An arginine in a short loop, flanked by a glycine and a valine, marks this site on the tellurite resistance protein TerB from Azohydromonas. Helices rich in charged residues surround it. The binder is an antibody Fv with heavy (HC) and light (LC) chains, each numbered sequentially. Binder residues carry a chain label, and unlabelled residues belong to the target.

Target: MSTDRDTDTPEAMARLIALLIVADTKLDPRELAMLDELDAFGRIGIERTEFMRVASELCEELGERLQQRPWLTLSERALIEAELQTVRDPARRRLVARLGAAVITADGRVQDSERVLFDHLLLRWGLTRADVSQAVREDGAGRAS

Starting binder: VH: QVQLLESGAVLARPGTSVKISCKASGFTLENYYMHWVKQRPGQGLEWIGGNFLYLELAMYDPKFQGRVTITADTSTSTVFMELSSLRSEDTAVYYCARSRGFSFDYWGQGTLVTVSS VL: DIQMTQSPSSLSASVGDRVTITCKASQDISKKLSWYQQKPEKAPKSLIYYADNLADGVPSRFSGSGSGTDYTLTISSLQPEDFATYYCLQLYSLLSTFGGGTKVEIK

A model of the two together, with the target as the first chain:
């Protein structure tokens, strides 16, 4: 059951990707550069400026919670579950997972707090790290230049 | 404190395999992209491949594809490189390295592999 | 895949000289490039990351610049300990590539 107006929309996908960005800290230019390199905005069907608006709104919405916690805890599971229910299409889920991986590894590593949230997303969507790895390899093979 | 300590020098015969190790301390191994780099005597640096364990993502330069495998044991915080079908041109120093921020920020001391008949 | 053309392959310089080393990528690599110094019988040492950021403990006479396909390492006033071989590395692709190296020798 959707908790938002619409499911499987570009905005729903953008909101989930933005959640992974803001769960740790502020919006990082390297994360945005990675999304540009992967044509993320084109692939999800949203303008870059609209994505930035979605991310900014999410930052404000979560701002009070993030002041005490640099990352979302499992105690906020109901909120996370509601957001995860906004994308149900298997292909869109794989795309969000692929782009989420790029975001959390943008500086060449992954932090433990980011792993917790991302592993939860994969579990709830029936995806594995191997599914993500395959998508990363497919992007690398298809990115001739 | 981050440290990468490689295994000792190896003498091997052509056609055999070698497996060398890189013990990591001061960081969680599986959270980082780990690399192996080859340097023949008097020659430049050559990237062999790497493995980002969290994403189960192993990538190899085409020149080594099919002959190299990069694995790890997270319980001992050790990365391995196995190179098979050894040739004389595989005589080189092999470095392990950790990447972060689009740089190899820490390197092992190097392992000399000598391939001779 | 991505080719890194590093030049010059060697140069001779005196203490106090300004030294410039370049790397050209076969495609835009979005500043995902790093510079290393290697002395004989030693592991490489990180100098510059993400094209223009000085690694910890590296003297301020080293600097990096560039974007797109063209990148430069500059040593503003060469010191005796700077005679070494220098390498660039692209980390844009999952298949990383080193430049061929530049040996900086005493004149």
């Amino acid at each position: 059951m959707s908790t938002d107006r619409d499911t499987d929309t570009p905005e729903a996908m953008a909101r989930l990707i933005a959640l992974l960005i803001v769960a740790d800290t502020k919006l990082d230019p390297r994360e945005l550069a990675m999304l540009d390199e992967l044509d993320a905005f084109g692939r999800i069907g949203i303008e870059r400026t609209e994505f930035m608006r979605v991310a900014s709104e999410l930052c404000e919405e979560l701002g009070e919670r993030l002041q005490q916690r640099p990352w979302l805890t499992l105690s906020e599971r109901a909120l996370i579950e509601a957001e995860l229910q906004t994308v149900r299409d298997p292909a869109r889920r794989r795309l969000v997972a692929r782009l989420g991986a790029a975001v959390i590894t943008a500086d060449g590593r992954v932090q433990d707090s980011e792993r917790v949230l991302f592993d939860h997303l994969l579990l709830r969507w029936g995806l594995t790290r191997a599914d993500v790895s395959q998508a990363v390899r497919e992007d690398g093979a298809g990115r001739a230049s | 404190q981050v440290q990468l300590l490689e295994s000792g020098a190896v003498l091997a015969r052509p056609g055999t395999s070698v497996k060398i190790s890189c013990k990591a301390s001061g960081f969680t191994l599986e959270n980082y992209y780990m690399h192996w780099v080859k340097q023949r005597p008097g020659q430049g640096l050559e990237w062999i491949g790497g493995n980002f364990l969290y994403l189960e993502l192993a990538m190899y330069d085409p020149k080594f594809q099919g002959r190299v495998t990069i694995t790890a044991d997270t319980s001992t915080s050790t990365v391995f490189m196995e190179l098979s079908s050894l040739r004389s041109e595989d005589t080189a120093v092999y470095y392990c390295a950790r990447s972060r921020g689009f740089s190899f920020d820490y390197w092992g001391q190097g392992t000399l592999v000598t391939v001779s008949s | 895949d991505i080719q890194m053309t590093q030049s010059p392959s060697s140069l001779s310089a005196s203490v106090g000289d300004r030294v410039t080393i370049t790397c050209k990528a076969s495609q835009d690599i979005s500043k995902k490039l790093s510079w290393y110094q290697q002395k004989p019988e030693k592991a490489p040492k990180s100098l510059i990351y993400y094209a223009d950021n000085l690694a910890d403990g590296v003297p301020s006479r080293f600097s990096g610049s560039g974007s797109g396909t063209d990148y430069t390492l500059t040593i503003s006033s060469l010191q005796p300990e700077d005679f070494a071989t220098y390498y660039c590395l692209q980390l844009y692709s999952l298949l990383s590539t080193f430049g061929g190296g530049t040996k900086v020798e005493i004149k």

All structures and binding changes here come from a model's predictions for each variant, and none is measured.

## Design 1: HC 32 and 54

With HC Y32->D + HC Y54->F, predicted affinity falls sharply from the start. In the starting complex, HC Y32 lies against R109 and hydrogen-bonds to it. HC Y54, in CDR-H2, nestles among V110, R115, F118 and R129 and hydrogen-bonds to D119. The changes remove one ring and the other's hydroxyl, but the variant has no reliable pose, and their effects cannot be separated.

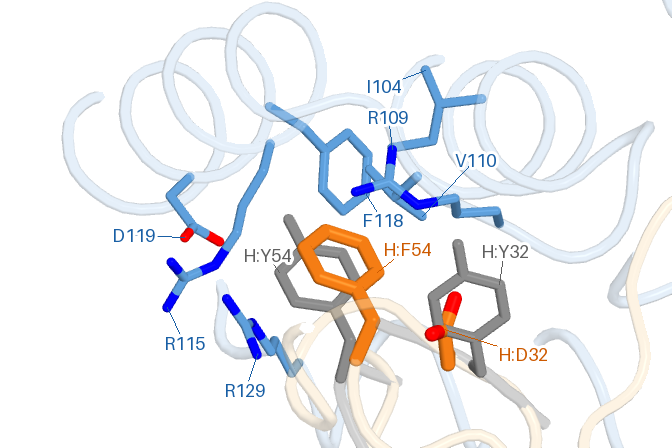
HC Y32->D + HC Y54->F near R109, F118 and D119, with old side chains gray, new ones orange and target residues blue. Here and below, any dashes link polar atoms that lie close in one sampled model; the description keeps to bonds found in a majority of the models.

## Design 2: HC 31

HC N31->E is predicted to impair binding severely. This CDR-H1 asparagine pairs its backbone with V110 and hydrogen-bonds to both acidic D112 and basic R115. A neutral amide can donate and accept, whereas glutamate is longer and could repel D112. That explanation is an inference, since the model cannot place the variant with confidence.

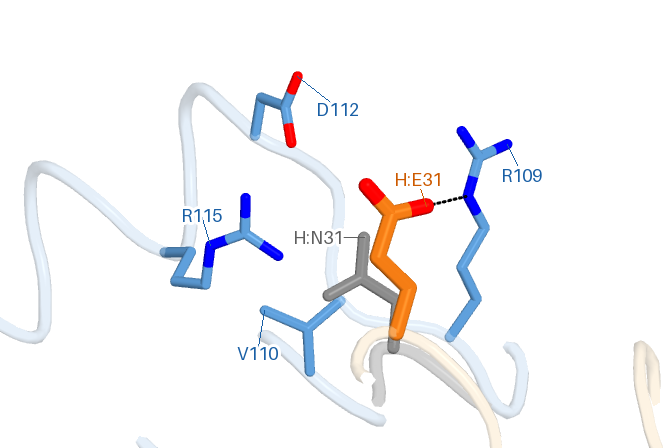
HC N31->E beside V110, D112 and R115.

## Design 3: HC 33

HC Y33->Q also brings a large fall in predicted affinity. The tyrosine only grazes G108, so its contacts do not explain the loss, and the variant's pose is uncertain. The ring may help hold the binder's own loops in shape.

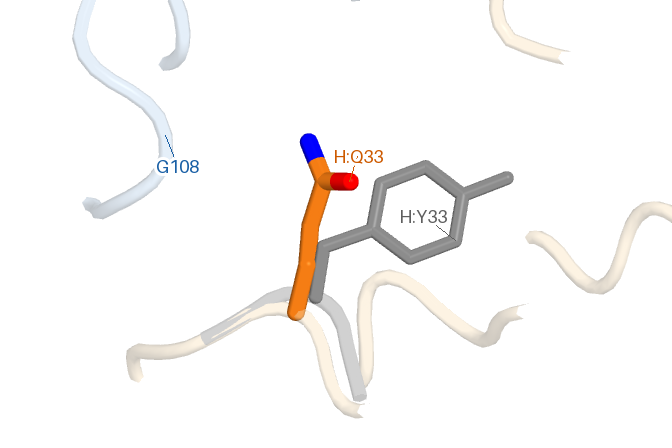
HC Y33->Q next to G108.

## Design 4: HC 54

Predicted affinity falls steeply with HC Y54->T, and no dependable pose emerges. Threonine has a hydroxyl, but is probably too short to reach D119 or fill the space between V110, F118 and the arginines. The starting design remains the running best.

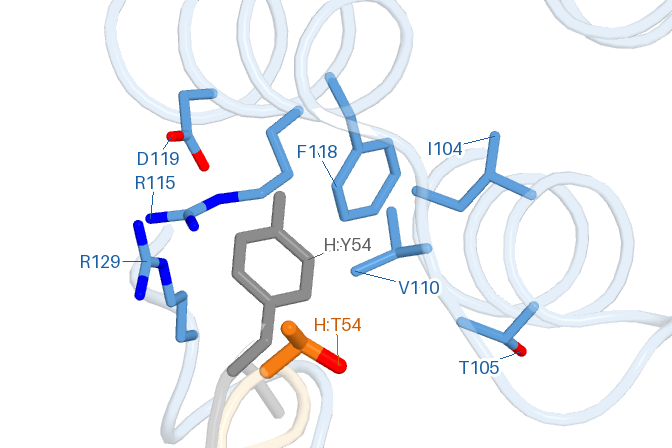
HC Y54->T, laid onto the earlier pose, among V110, R115, F118, D119 and R129.

## Design 5: HC 99 and 100

HC S99->D + HC R100->K is predicted to impair binding, and is dropped. In CDR-H3, the serine's faint contact with G108 gives way to an aspartate salt bridge with R143, in the target's tail. Lysine, like the arginine before it, holds a positive charge against R109. Other binder residues also engage R143, while HC E56 loses a backbone hydrogen bond to S133. The new contacts bring no net benefit.

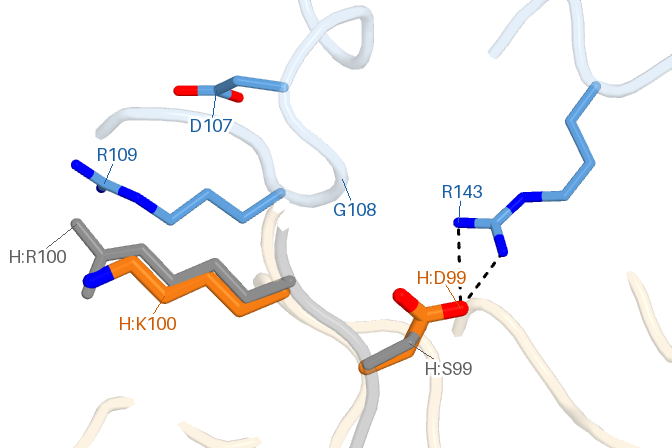
HC S99->D + HC R100->K with D107, G108, R109 and R143.

## Design 6: LC 30

Predicted affinity rises with LC S30->V, which gives a new running best. Serine and valine in this CDR-L1 position both just brush E37, so the contacts leave the gain unexplained. Valine may offer a little more nonpolar surface to the glutamate's carbon chain.

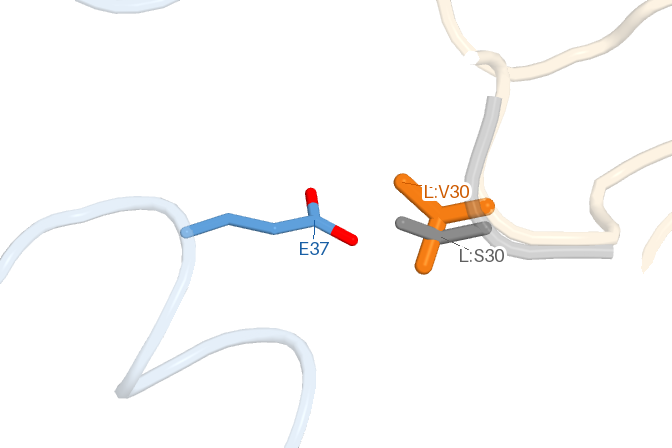
LC S30->V beside E37.

## Design 7: HC 99

HC S99->M is predicted to improve binding and is carried forward. Methionine rests on G108, which serine hardly reached, and HC Y33 now settles there too, while HC F102 meets A106. Glycine leaves the target's backbone exposed, and a long, flexible, uncharged side chain plausibly covers it well.

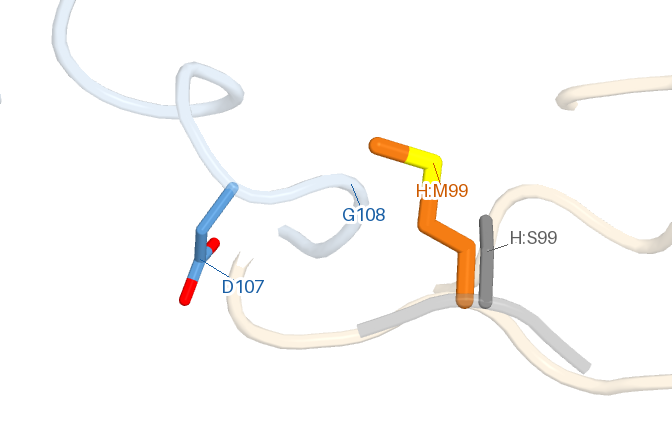
HC S99->M at D107 and G108.

## Design 8: HC 32

HC Y32->D, now on its own, makes predicted affinity fall far below the running best. The ring lay against R109, whereas aspartate only skims G108 and R109 and forms no salt bridge. HC E30 also loses its salt bridge with R129. This arginine seems better served by a broad aromatic face than by a short acid. The same change could account for design 1, leaving the cost of HC Y54->F unknown.

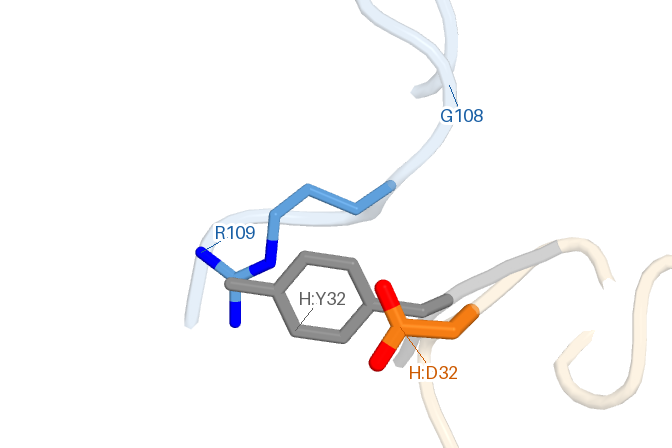
HC Y32->D near G108 and R109.

## Design 9: HC 100 and 102

For HC R100->S + HC F102->Y, predicted affinity rises, and the pair joins the running best. Serine removes the positive charge beside R109, which the lysine of design 5 preserved. Tyrosine keeps the ring's contacts with A106 and D107, reaches R30, and pairs its backbone with D107. HC M99 and HC G101 also engage D107 more fully. Less repulsion and a closer fit may both contribute, but neither change is tested alone.

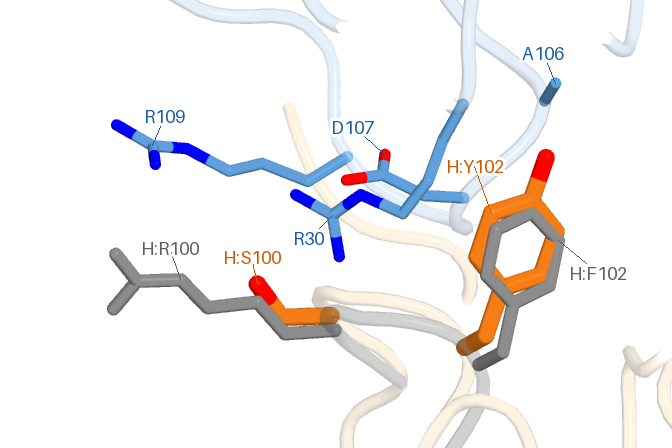
HC R100->S + HC F102->Y with R30, A106, D107 and R109.

## Design 10: HC 54

HC Y54->W leaves predicted affinity about level and is not adopted. Tryptophan keeps the hydrogen bond to D119 and adds contact with F118, while LC L94 loses its backbone bond to G140. Set beside the threonine result, this suggests that the pocket takes a large aromatic with a hydrogen-bond donor, though extra bulk earns nothing.

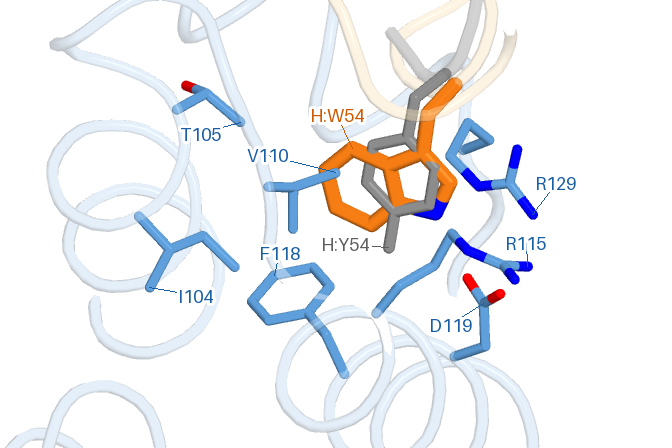
HC Y54->W among T105, V110, R115, F118, D119 and R129.

## Design 11: HC 55 and LC 94

HC L55->P + LC L94->T is predicted to impair binding greatly, and is discarded. HC L55 touches T105 and V136, whereas proline meets only S133 and may constrain CDR-H2. LC L94, in CDR-L3, lies on R137 and G140 and bonds to the latter's backbone, but threonine keeps no stable contact. Both leucines' contacts disappear together, so the loss cannot be assigned to either.

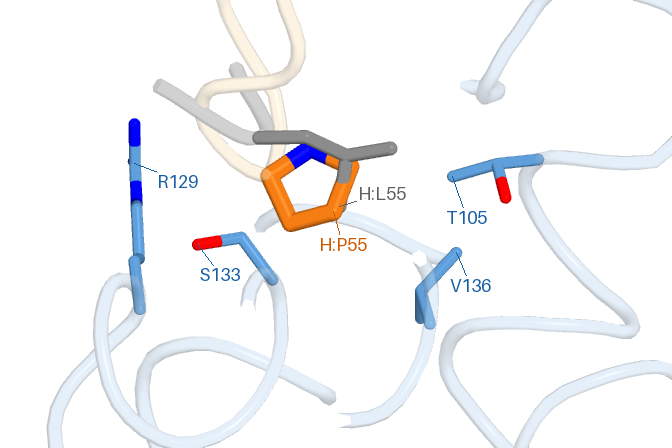
HC L55->P near T105, S133 and V136.

## Design 12: HC 101 and LC 49

Predicted affinity holds roughly steady with HC G101->D + LC Y49->W, so the running best stands. Aspartate forms a salt bridge with R30 but also sits near the like charge of D107. The framework tryptophan leans on R30, which tyrosine scarcely touched, and LC L94 loses its bond to G140. Gains and costs may cancel.

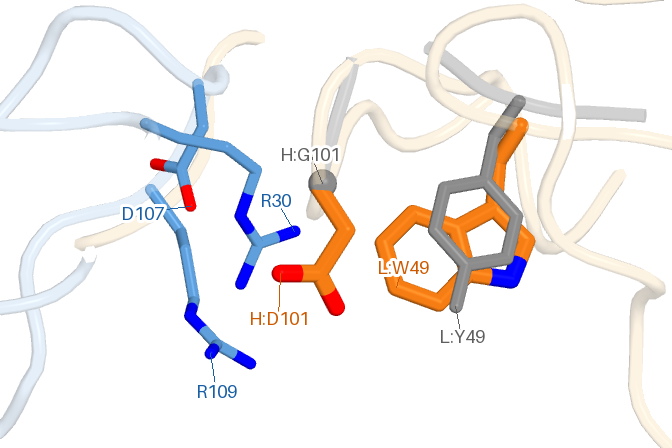
HC G101->D + LC Y49->W around R30, D107 and R109.

## Design 13: HC 52

HC F52->Y makes little difference to predicted binding and is not kept. The tyrosine hydrogen-bonds to the backbones of T105 and R109 but no longer presses against R109, and HC N31 loses its packing against V110. The new bonds may merely repay those losses and the cost of stripping water from a hydroxyl.

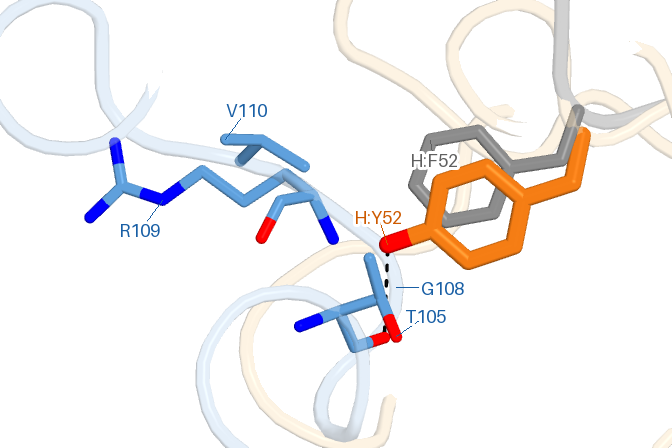
HC F52->Y beside T105, G108, R109 and V110.

## Design 14: HC 99 and LC 93

Under HC M99->R + LC S93->L, predicted affinity falls a long way. Arginine still touches G108, but loses methionine's contact with D107 and forms no salt bridge there. Leucine trades the serine's slight contact with G140 and A141 for R143. Charge may be unwelcome at HC 99, as design 5 also suggests, though both charged variants come with a second change.

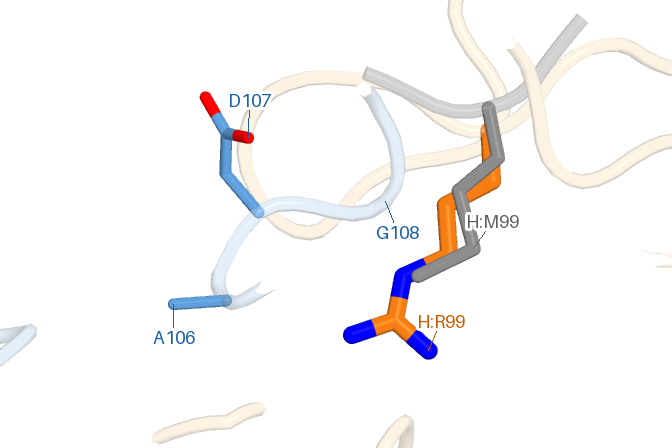
HC M99->R near A106, D107 and G108.

## What the target wants

Design 9 is the best overall. It carries LC S30->V + HC S99->M + HC R100->S + HC F102->Y, with a confidently modelled interface and predicted affinity far above the start.

Final binder: VH: QVQLLESGAVLARPGTSVKISCKASGFTLENYYMHWVKQRPGQGLEWIGGNFLYLELAMYDPKFQGRVTITADTSTSTVFMELSSLRSEDTAVYYCARMSGYSFDYWGQGTLVTVSS VL: DIQMTQSPSSLSASVGDRVTITCKASQDIVKKLSWYQQKPEKAPKSLIYYADNLADGVPSRFSGSGSGTDYTLTISSLQPEDFATYYCLQLYSLLSTFGGGTKVEIK

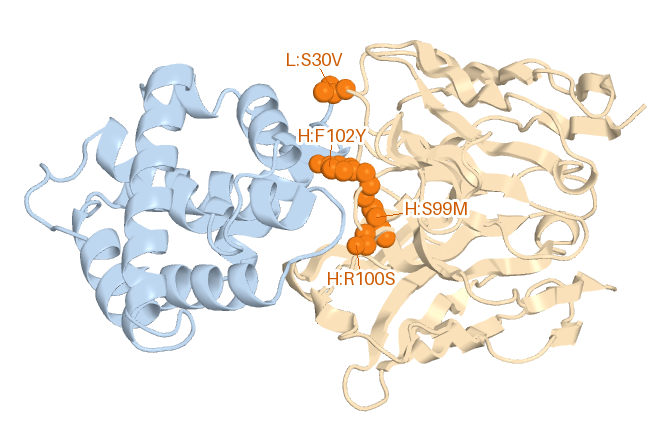
The final complex, with the target pale blue, the binder pale orange and side chains that differ from the start as orange spheres.

The predictions favor close coverage of the loop from D107 to V110. That means a neutral amide at HC 31, aromatic rings at HC 32 and HC 33, phenylalanine or tyrosine at HC 52, and methionine at HC 99. A small neutral residue at HC 100 is favored together with tyrosine at HC 102.

On the helices, the predictions favor tyrosine or tryptophan at HC 54, bonded to D119, valine at LC 30, and keeping the leucine pair at HC 55 and LC 94. The modelled salt bridges from HC E30 to R115 and R129, and from LC K32 to E37, persist but are never tested directly.

The changes to avoid are acids at HC 31 or HC 32, loss of the ring at HC 33 or HC 54 and, less certainly, charge at HC 99. Although the site is rich in arginine, no design that adds an acid is predicted to improve binding.